The binder covers a largely nonpolar patch on a HypC/HybG/HupF family hydrogenase formation chaperone from Pseudodesulfovibrio. The patch spans several strands and their neighboring loops, with an acidic turn at one edge. The binder is a nanobody, numbered sequentially rather than by an antibody scheme. All structures are computed, and each reported change in binding is a model's judgment of the interface, not a measurement.

Target sequence: MCLAVPAEVLSIDGDIAVCRVAQGRTTVKASLMLLPRMPVPGEFVIIHAGFALRVVDRKAAEETLRVLSESVESPQGASAEG

Starting nanobody: QVQLVESGGGLVQAGGSLRLSCAASGRTSSISAAGWFRQAPGKERESVAAISWVLGSIHYADSVKGRFTISRDNSKNTVYLQMNSLKPEDTAVYYCAAEDPDPSSDSGIQKYWGQGTQVTVSS

Computed backbone of the complex, before any changes:
């Protein structure tokens, strides 16, 4: 059971999108073939196995990414036991 | 222009196998991805499997993972769907789709669909 992290569409070239992952500078490419419509830059998608599977709500995606970045940035050893 | 022709459908008993083929003809050199979709009566069309040779990636719907295999033969411009352990729930019209870049379109891509091939799995 995997929790999918939303990726932001940055640019589209043909049927391939370049998407930002985890609010950082990391990008991945995904085929848009499986989406019911073409997304636009700024929209968020769920990527699995190199394919965008669905467009997700921007507000919910941004909230998920905000919560995830707070979890990653916490020093787990210090805060968990302190 | 690209034309897609599906073949390999038919009637098969549950537990059986079929292999679908999707042959592409025309100006096929720029096609970057292909996939199989299906639509059962009264239901919306759903994706089954997809392959991108630009990205080297393969995706399967959860309902078919482990039973279906998508592959392609680039020398023949053909994509296959090997369907094993078929169930009555797999009964549908199966469609092949392919995409290529098209810089003359507003979206930058052209999507092509075949006319479909019927797969019927009897119990």
């Amino acid at each position: 059971m995997c929790l999918a992290v939303p990726a932001e569409v940055l640019s589209i070239d043909g049927d391939i999108a370049v998407c930002r992952v985890a609010q950082g500078r990391t990008t991945v490419k995904a085929s848009l073939m499986l989406l019911p419509r073409m997304p636009v830059p700024g929209e968020f998608v769920i990527i699995h196995a190199g394919f965008a599977l669905r467009v997700v709500d921007r507000k919910a995606a941004e909230e998920t990414l905000r919560v995830l970045s707070e979890s990653v940035e916490s020093p787990q050893g210090a805060s968990a036991e302190g | 222009q690209v034309q897609l022709v599906e073949s390999g459908g038919g009637l098969v008993q549950a537990g059986g196998s079929l292999r679908l083929s999707c042959a592409a003809s025309g100006r096929t050199s720029s096609i970057s991805a292909a996939g199989w979709f299906r639509q059962a009566p009264g239901k919306e069309r759903e994706s089954v499997a997809a392959i991108s040779w630009v990205l080297g990636s393969i995706h399967y719907a959860d309902s078919v993972k482990g039973r279906f295999t998508i592959s392609r033969d680039n020398s023949k411009n053909t994509v296959y769907l090997q369907m094993n352990s078929l169930k009555p729930e797999d009964t549908a019209v199966y469609y092949c789709a392919a995409e290529d870049p098209d810089p003359s379109s507003d979206s930058g891509i052209q999507k092509y669909w075949g006319q479909g091939t019927q797969v019927t799995v009897s119990s």

At the start, the binder's CDR2 lies across target I16, K29 to S31, L34, F51 and L53, and its framework F37 also meets L34. CDR1 hydrogen bonds to target D15, while CDR3 reaches G14, D15, M33 and M38. Every substitution is in the binder, and each trial is compared with the parent sequence, the best design up to that point.

## Trial 1: positions 99 and 109

Two CDR3 residues change, E to F at position 99 and I to F at position 109. E99 touches target M33 and sits near the like-charged D15; I109 contacts target G14, D15 and M38. The variant ranks far worse. It has no reliable pose, so neither ring can be singled out as the cause.

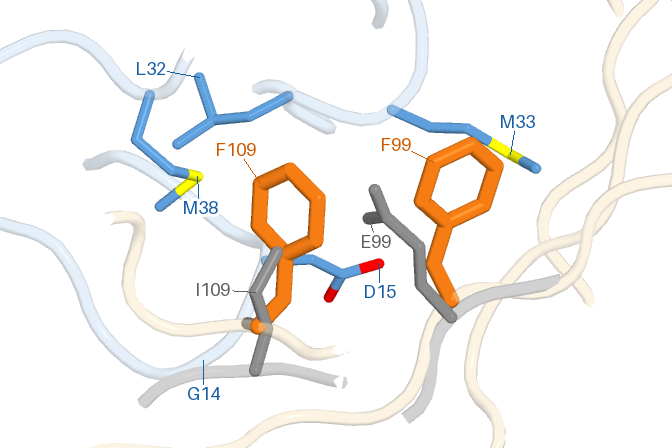
E to F at position 99 and I to F at position 109, overlaid on the parent pose near target D15, M33 and M38, with old side chains gray, new ones orange and target residues blue. Only one of the repeated predictions is pictured each time, with dashes for its possible hydrogen bonds; the description keeps to bonds found in a majority of the models.

## Trial 2: positions 55 and 57

CDR2 takes L to I at position 55 and S to N at position 57. L55 rests against target I16, K29, A30 and S31, and S57 against target F51. This pair underperforms in silico, and its placement is uncertain. Isoleucine branches closer to the backbone and may fit leucine's site poorly, though the asparagine could also be responsible.

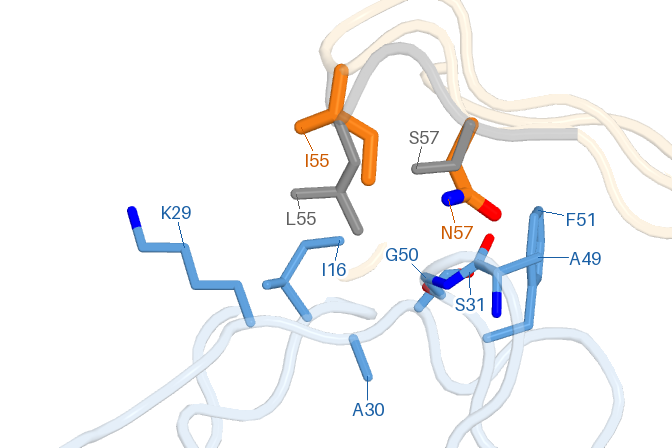
L to I at position 55 and S to N at position 57, overlaid on the parent pose by target I16, K29 and F51.

## Trial 3: positions 52 and 99

The substitutions are S to Y at position 52, which touches target F51, and E to L at position 99, beside target D15 and M33. The result is expected to be a much weaker binder. No dependable pose emerges; tyrosine may be too large for the space beside F51.

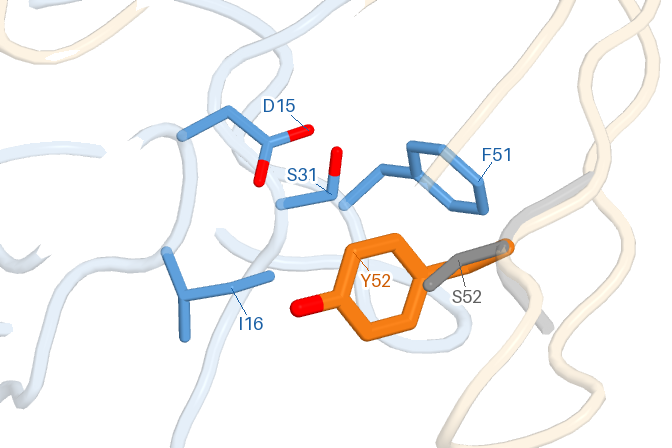
S to Y at position 52, overlaid on the parent pose near target I16 and F51.

## Trial 4: positions 34 and 52

A to N at position 34, a CDR1 residue grazing target M33, accompanies S to R at position 52, against target F51. The design ranks far worse and cannot be placed with confidence. Both substitutions bring larger polar groups toward nonpolar side chains, a plausible mismatch.

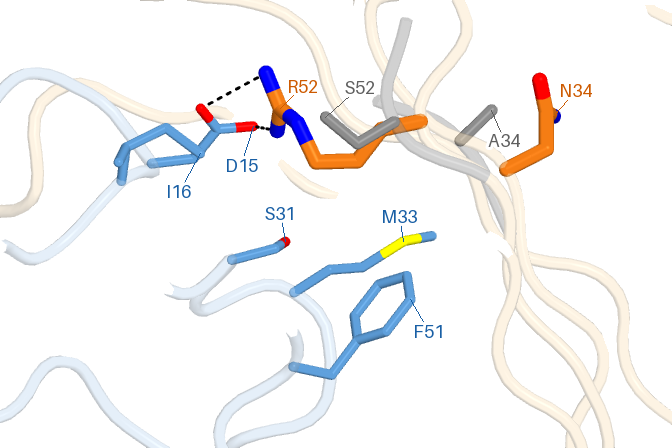
A to N at position 34 and S to R at position 52, with target M33 and F51.

## Trial 5: positions 55 and 97

L to F at position 55 alters the contact with target I16 and K29 to S31, while A to G at position 97 trims a residue that just brushes target M33. In silico, the variant underperforms. Its pose is unresolved, leaving an ill-fitting ring and a loosened CDR3 base as possible causes.

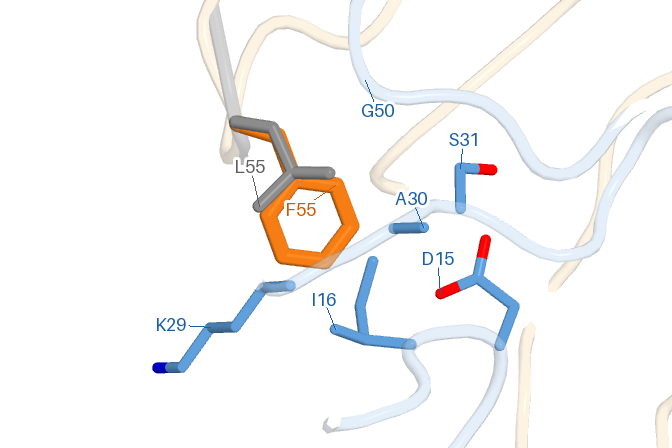
L to F at position 55, overlaid on the parent pose by target I16, K29, A30 and S31.

## Trial 6: positions 34 and 111

This trial combines A to R at position 34, in faint contact with target M33, and K to L at position 111, where lysine hydrogen bonds to the M33 backbone. A weaker binder is expected, and the model settles on no pose. Leucine's side chain cannot donate a hydrogen bond, and arginine may crowd the alanine's site.

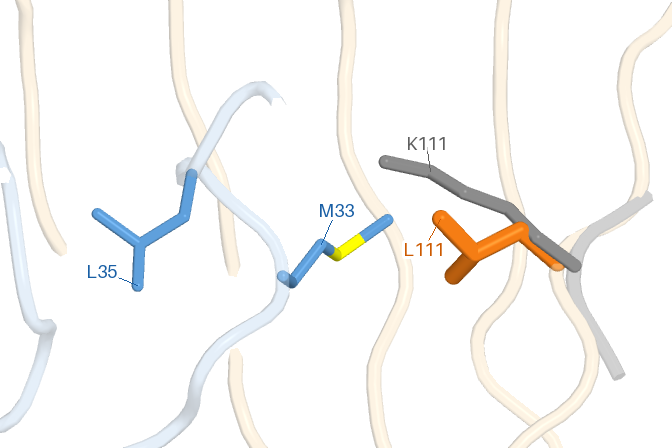
K to L at position 111, overlaid on the parent pose near target M33 and L35.

## Trial 7: position 109

The only substitution is I to R at position 109, which contacts target G14, D15 and M38. It ranks better and becomes the parent sequence. R109 keeps the M38 contact and hydrogen bonds to the backbone of target L32, while binder P101 gains contact with D15 and binder K111 with M33. Arginine probably suits this edge because it offers a long nonpolar stem and a positive, hydrogen-bonding tip near an acidic turn.

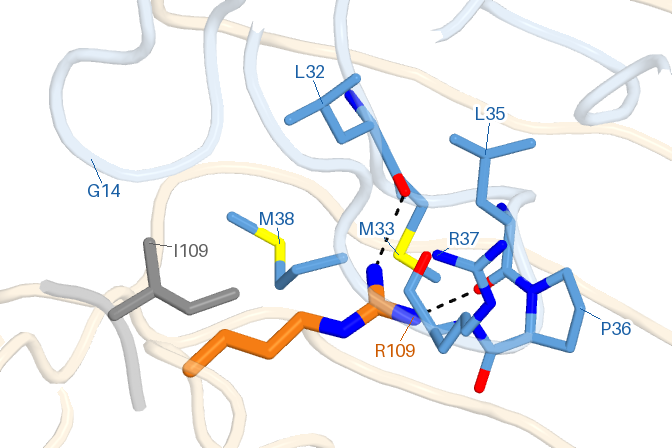
I to R at position 109, with target G14, L32 and M38.

## Trial 8: positions 52 and 57

Two serines near target F51 are replaced, S to A at position 52 and S to L at position 57. The variant underperforms heavily in silico, without a credible pose. Alanine adds no bulk, so if position 52 is responsible, the serine hydroxyl may matter as well as its size.

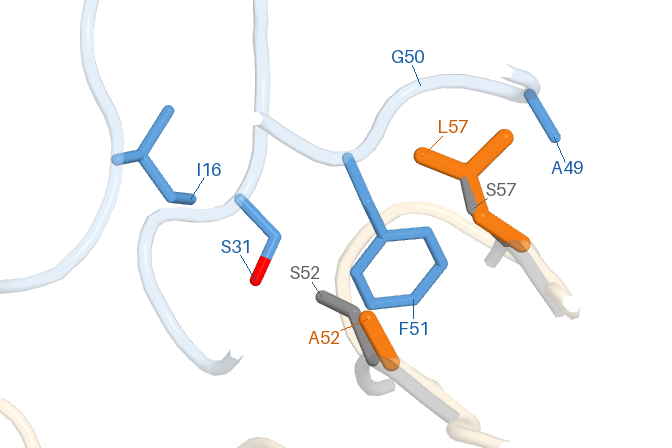
S to A at position 52 and S to L at position 57, near target A49, G50 and F51.

## Trial 9: positions 53 and 108

W to I at position 53 in CDR2 joins G to S at position 108 in CDR3. Neither original residue touches the target consistently. The design is expected to be a stronger binder, and both substitutions are carried forward. The new residues also lack steady contacts, and binder K111 stops packing against target M33, so the contacts do not explain the gain.

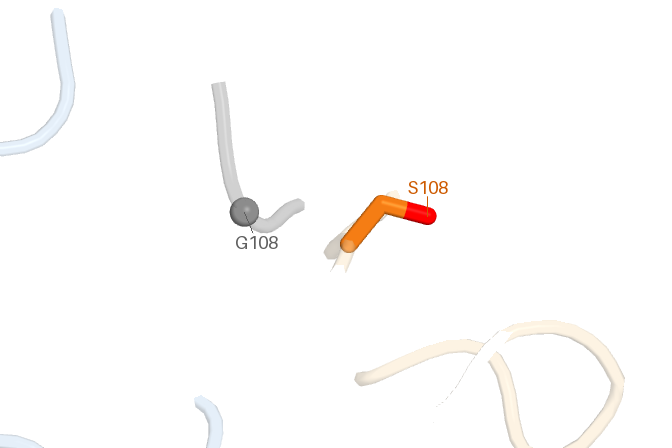
G to S at position 108, with no target residue close enough to draw.

## Trial 10: position 35

G to R at position 35 changes a CDR1 residue that only skims target M33. The ranking is far worse, and the complex has no trustworthy pose. A long, charged side chain probably finds no room here, next to the nonpolar target M33 and L34.

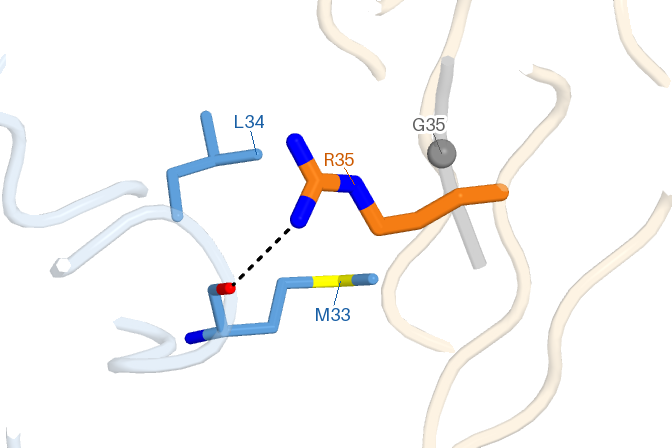
G to R at position 35, beside target M33 and L34.

## Trial 11: positions 52 and 58

S to L at position 52, against target F51, comes with I to V at position 58, which lightly touches target A49 and F51. A much weaker binder is expected. L52 contacts target G50 and F51, and hydrogen bonds appear from binder S57 to the target A49 backbone and from binder E99 to target S31. However, binder V54 and L55 lose target I16, and L55 also loses K29. The loop seems to shift, giving up packing that the new bonds do not repay.

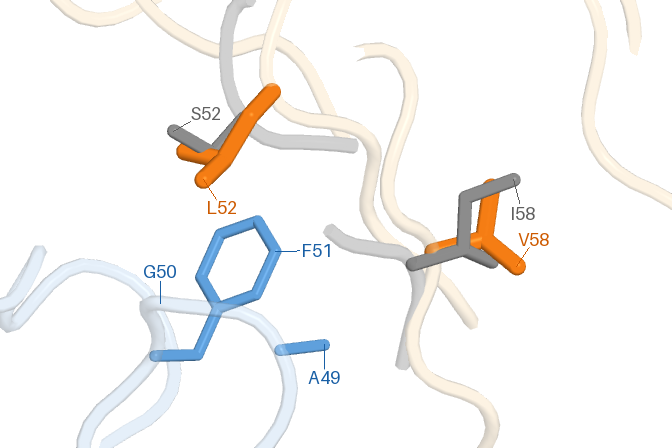
S to L at position 52 and I to V at position 58 near target A49, G50 and F51, with the old binder overlaid on the new pose.

## Trial 12: positions 32 and 109

Here the substitutions are S to K at position 32, which hydrogen bonds to target D15, and R to K at position 109, which leans on target M38. The variant ranks worse. K32 only grazes D15, K109 has no steady partner, and binder P101 loses target G14, although K111 regains M33. Positive charge near the acidic turn is apparently not enough by itself.

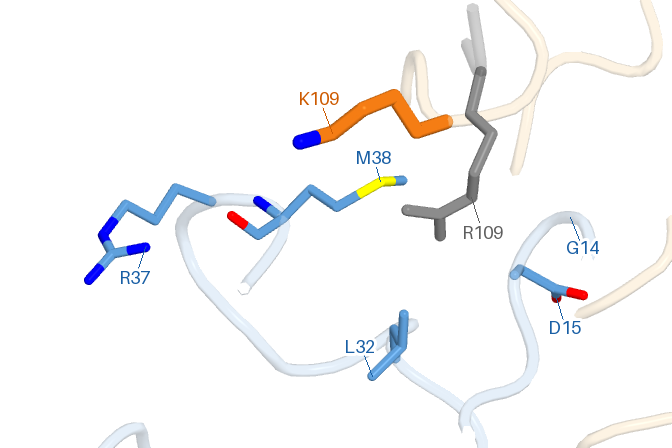
R to K at position 109, near target G14, D15 and M38.

## Trial 13: position 57

S to D at position 57 replaces a serine that, in this parent, lightly touches target A49, G50 and F51. It underperforms in silico. D57 sits more closely against A49 and G50, but this uncharged turn probably offers a carboxylate little compensation for shedding water.

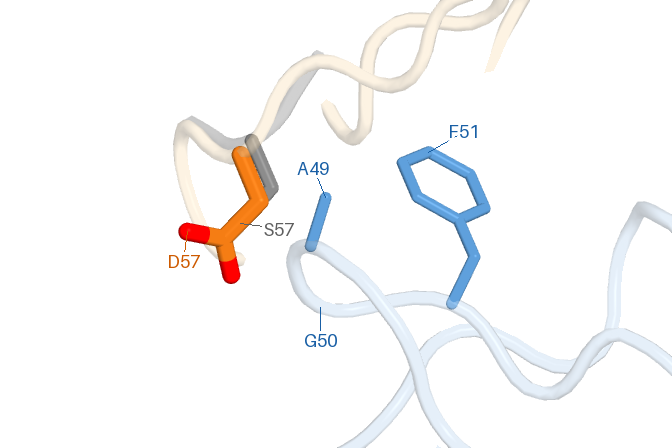
S to D at position 57, with target A49, G50 and F51.

## Trial 14: positions 99 and 101

CDR3 receives E to Y at position 99, which contacts target D15 and M33, and P to R at position 101, which contacts target G14. The pair outperforms the parent sequence in silico and replaces it. Y99 keeps D15 and M33 and adds M38, binder K111 regains M33, and R101 has no steady contact. Trading a repelling charge for a ring that reaches the methionines is a plausible reason, but phenylalanine and leucine here belonged to poorer designs, and this trial cannot separate Y99 from R101.

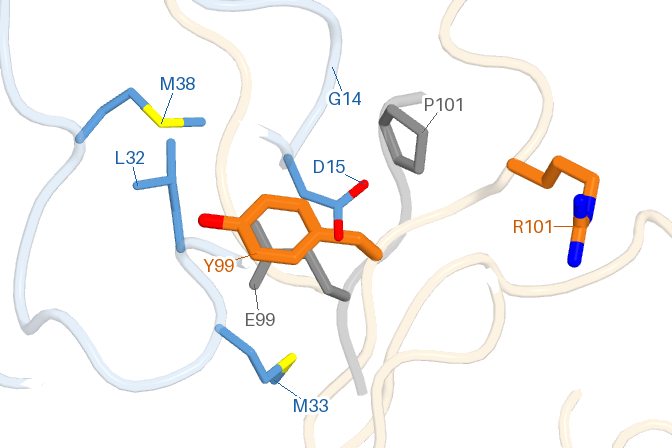
E to Y at position 99 and P to R at position 101, with target G14, D15, M33 and M38.

## Trial 15: positions 33 and 57

A to G at position 33, against target M33, is paired with S to L at position 57, against target F51. This design is expected to be a weaker binder. G33 scarcely reaches M33, and L57 contacts target G50 and F51. Binder A50 exchanges target L34 and F51 for M33, and binder H59 loses target L53, suggesting that the nonpolar center is displaced.

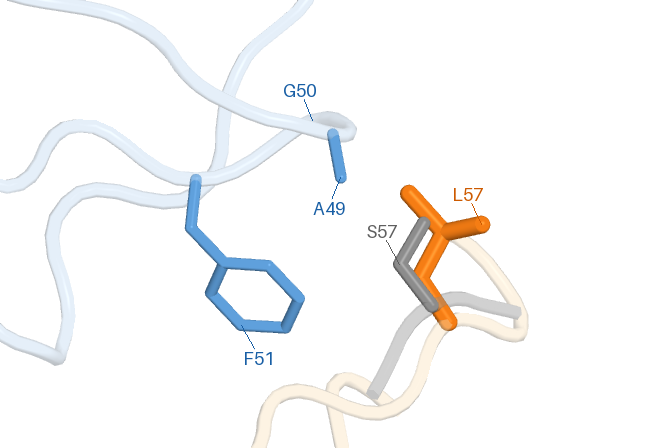
S to L at position 57, beside target A49, G50 and F51.

## Trial 16: positions 98 and 109

A to H at position 98, at the fringe of target M33, accompanies R to A at position 109, which touches target G14 and M38. The variant ranks about the same, so the parent stays. H98 remains marginal, A109 meets G14 and D15, and binder K111 loses its packing against M33. Binder R101 forms a salt bridge with target D13, and binder S107 makes a backbone hydrogen bond with G14, which may offset the missing arginine.

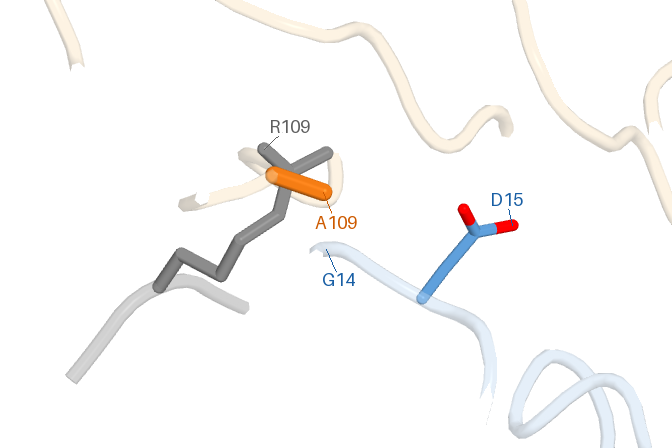
R to A at position 109 near target G14 and D15, with the old binder overlaid on the new pose.

## Trial 17: positions 50 and 52

The substitutions are A to V at position 50, touching target L34 and F51, and S to P at position 52, also touching F51. The design falls far behind in silico and has no convincing pose. Valine may crowd the center, or proline may distort the CDR2 backbone.

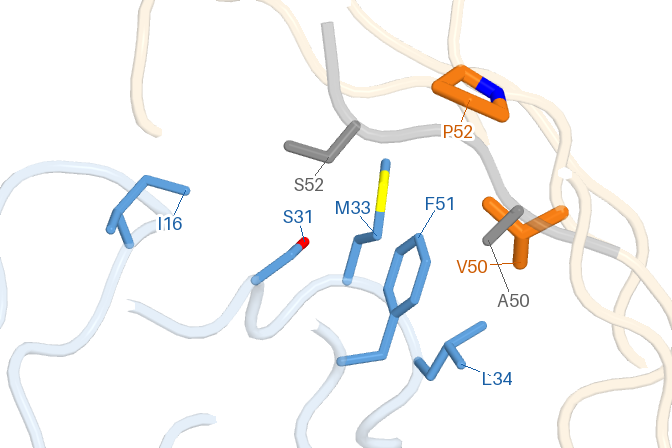
A to V at position 50 and S to P at position 52, with target L34 and F51.

## Trial 18: position 55

L to F at position 55 now comes alone, at the site formed by target I16, K29, A30 and S31. It ranks far worse. F55 touches the same residues, and binder R101 gains a salt bridge with target D13, so the contacts do not account for the drop. The site may favor leucine's particular shape.

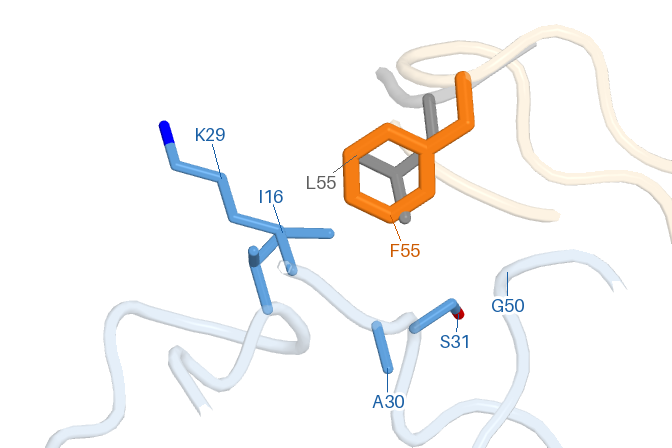
L to F at position 55, against target I16, K29, A30 and S31.

## Trial 19: positions 57 and 111

S to A at position 57, beside target F51, joins K to R at position 111, which touches target M33 and hydrogen bonds to the L35 backbone. Performance in silico is essentially unchanged, and the parent is retained. A57 keeps F51, while R111 still touches M33 and bonds to the backbone of target M33, L35 and P36. Both substitutions appear to preserve existing roles.

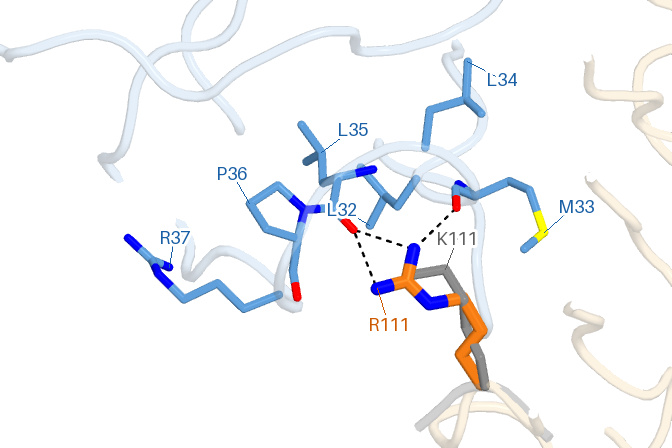
K to R at position 111, with target M33, L35 and P36.

## The resulting design

The best design comes from trial 14. It carries I53, Y99, R101, S108 and R109 and ranks far better than the start, with a moderately confident predicted interface.

Final nanobody: QVQLVESGGGLVQAGGSLRLSCAASGRTSSISAAGWFRQAPGKERESVAAISIVLGSIHYADSVKGRFTISRDNSKNTVYLQMNSLKPEDTAVYYCAAYDRDPSSDSSRQKYWGQGTQVTVSS

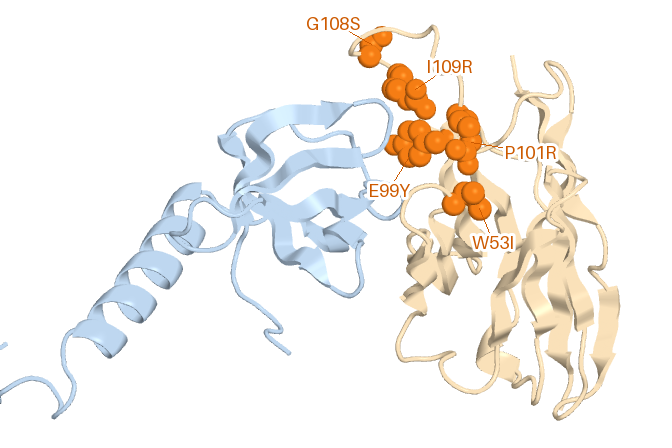
The final complex, with the target pale blue, the binder pale orange and side chains that differ from the start as orange spheres.

## What the target favors

At the center, the predictions favor small binder residues, A33, A50, S52 and S57, against target M33, L34 and F51, supported by binder F37 and H59. Alanine appears acceptable at position 57, whereas designs with aspartate, asparagine or leucine there rank worse. Binder V54 and L55 cover target I16, with leucine preferred at position 55.

At the acidic edge, the predictions favor binder S32 hydrogen bonding to target D15, and Y99, tested alongside R101, reaching target M33 and M38. Arginine improves on isoleucine at position 109, although alanine ties in a later combination. Position 111 suits lysine or arginine, which can donate hydrogen bonds to the target backbone around M33 and L35.

The clearest substitutions to avoid are arginine at position 35, phenylalanine at 55 and aspartate at 57, each tested alone. Enlarging A34 or replacing S52 also looks unfavorable, though those were only tried in pairs.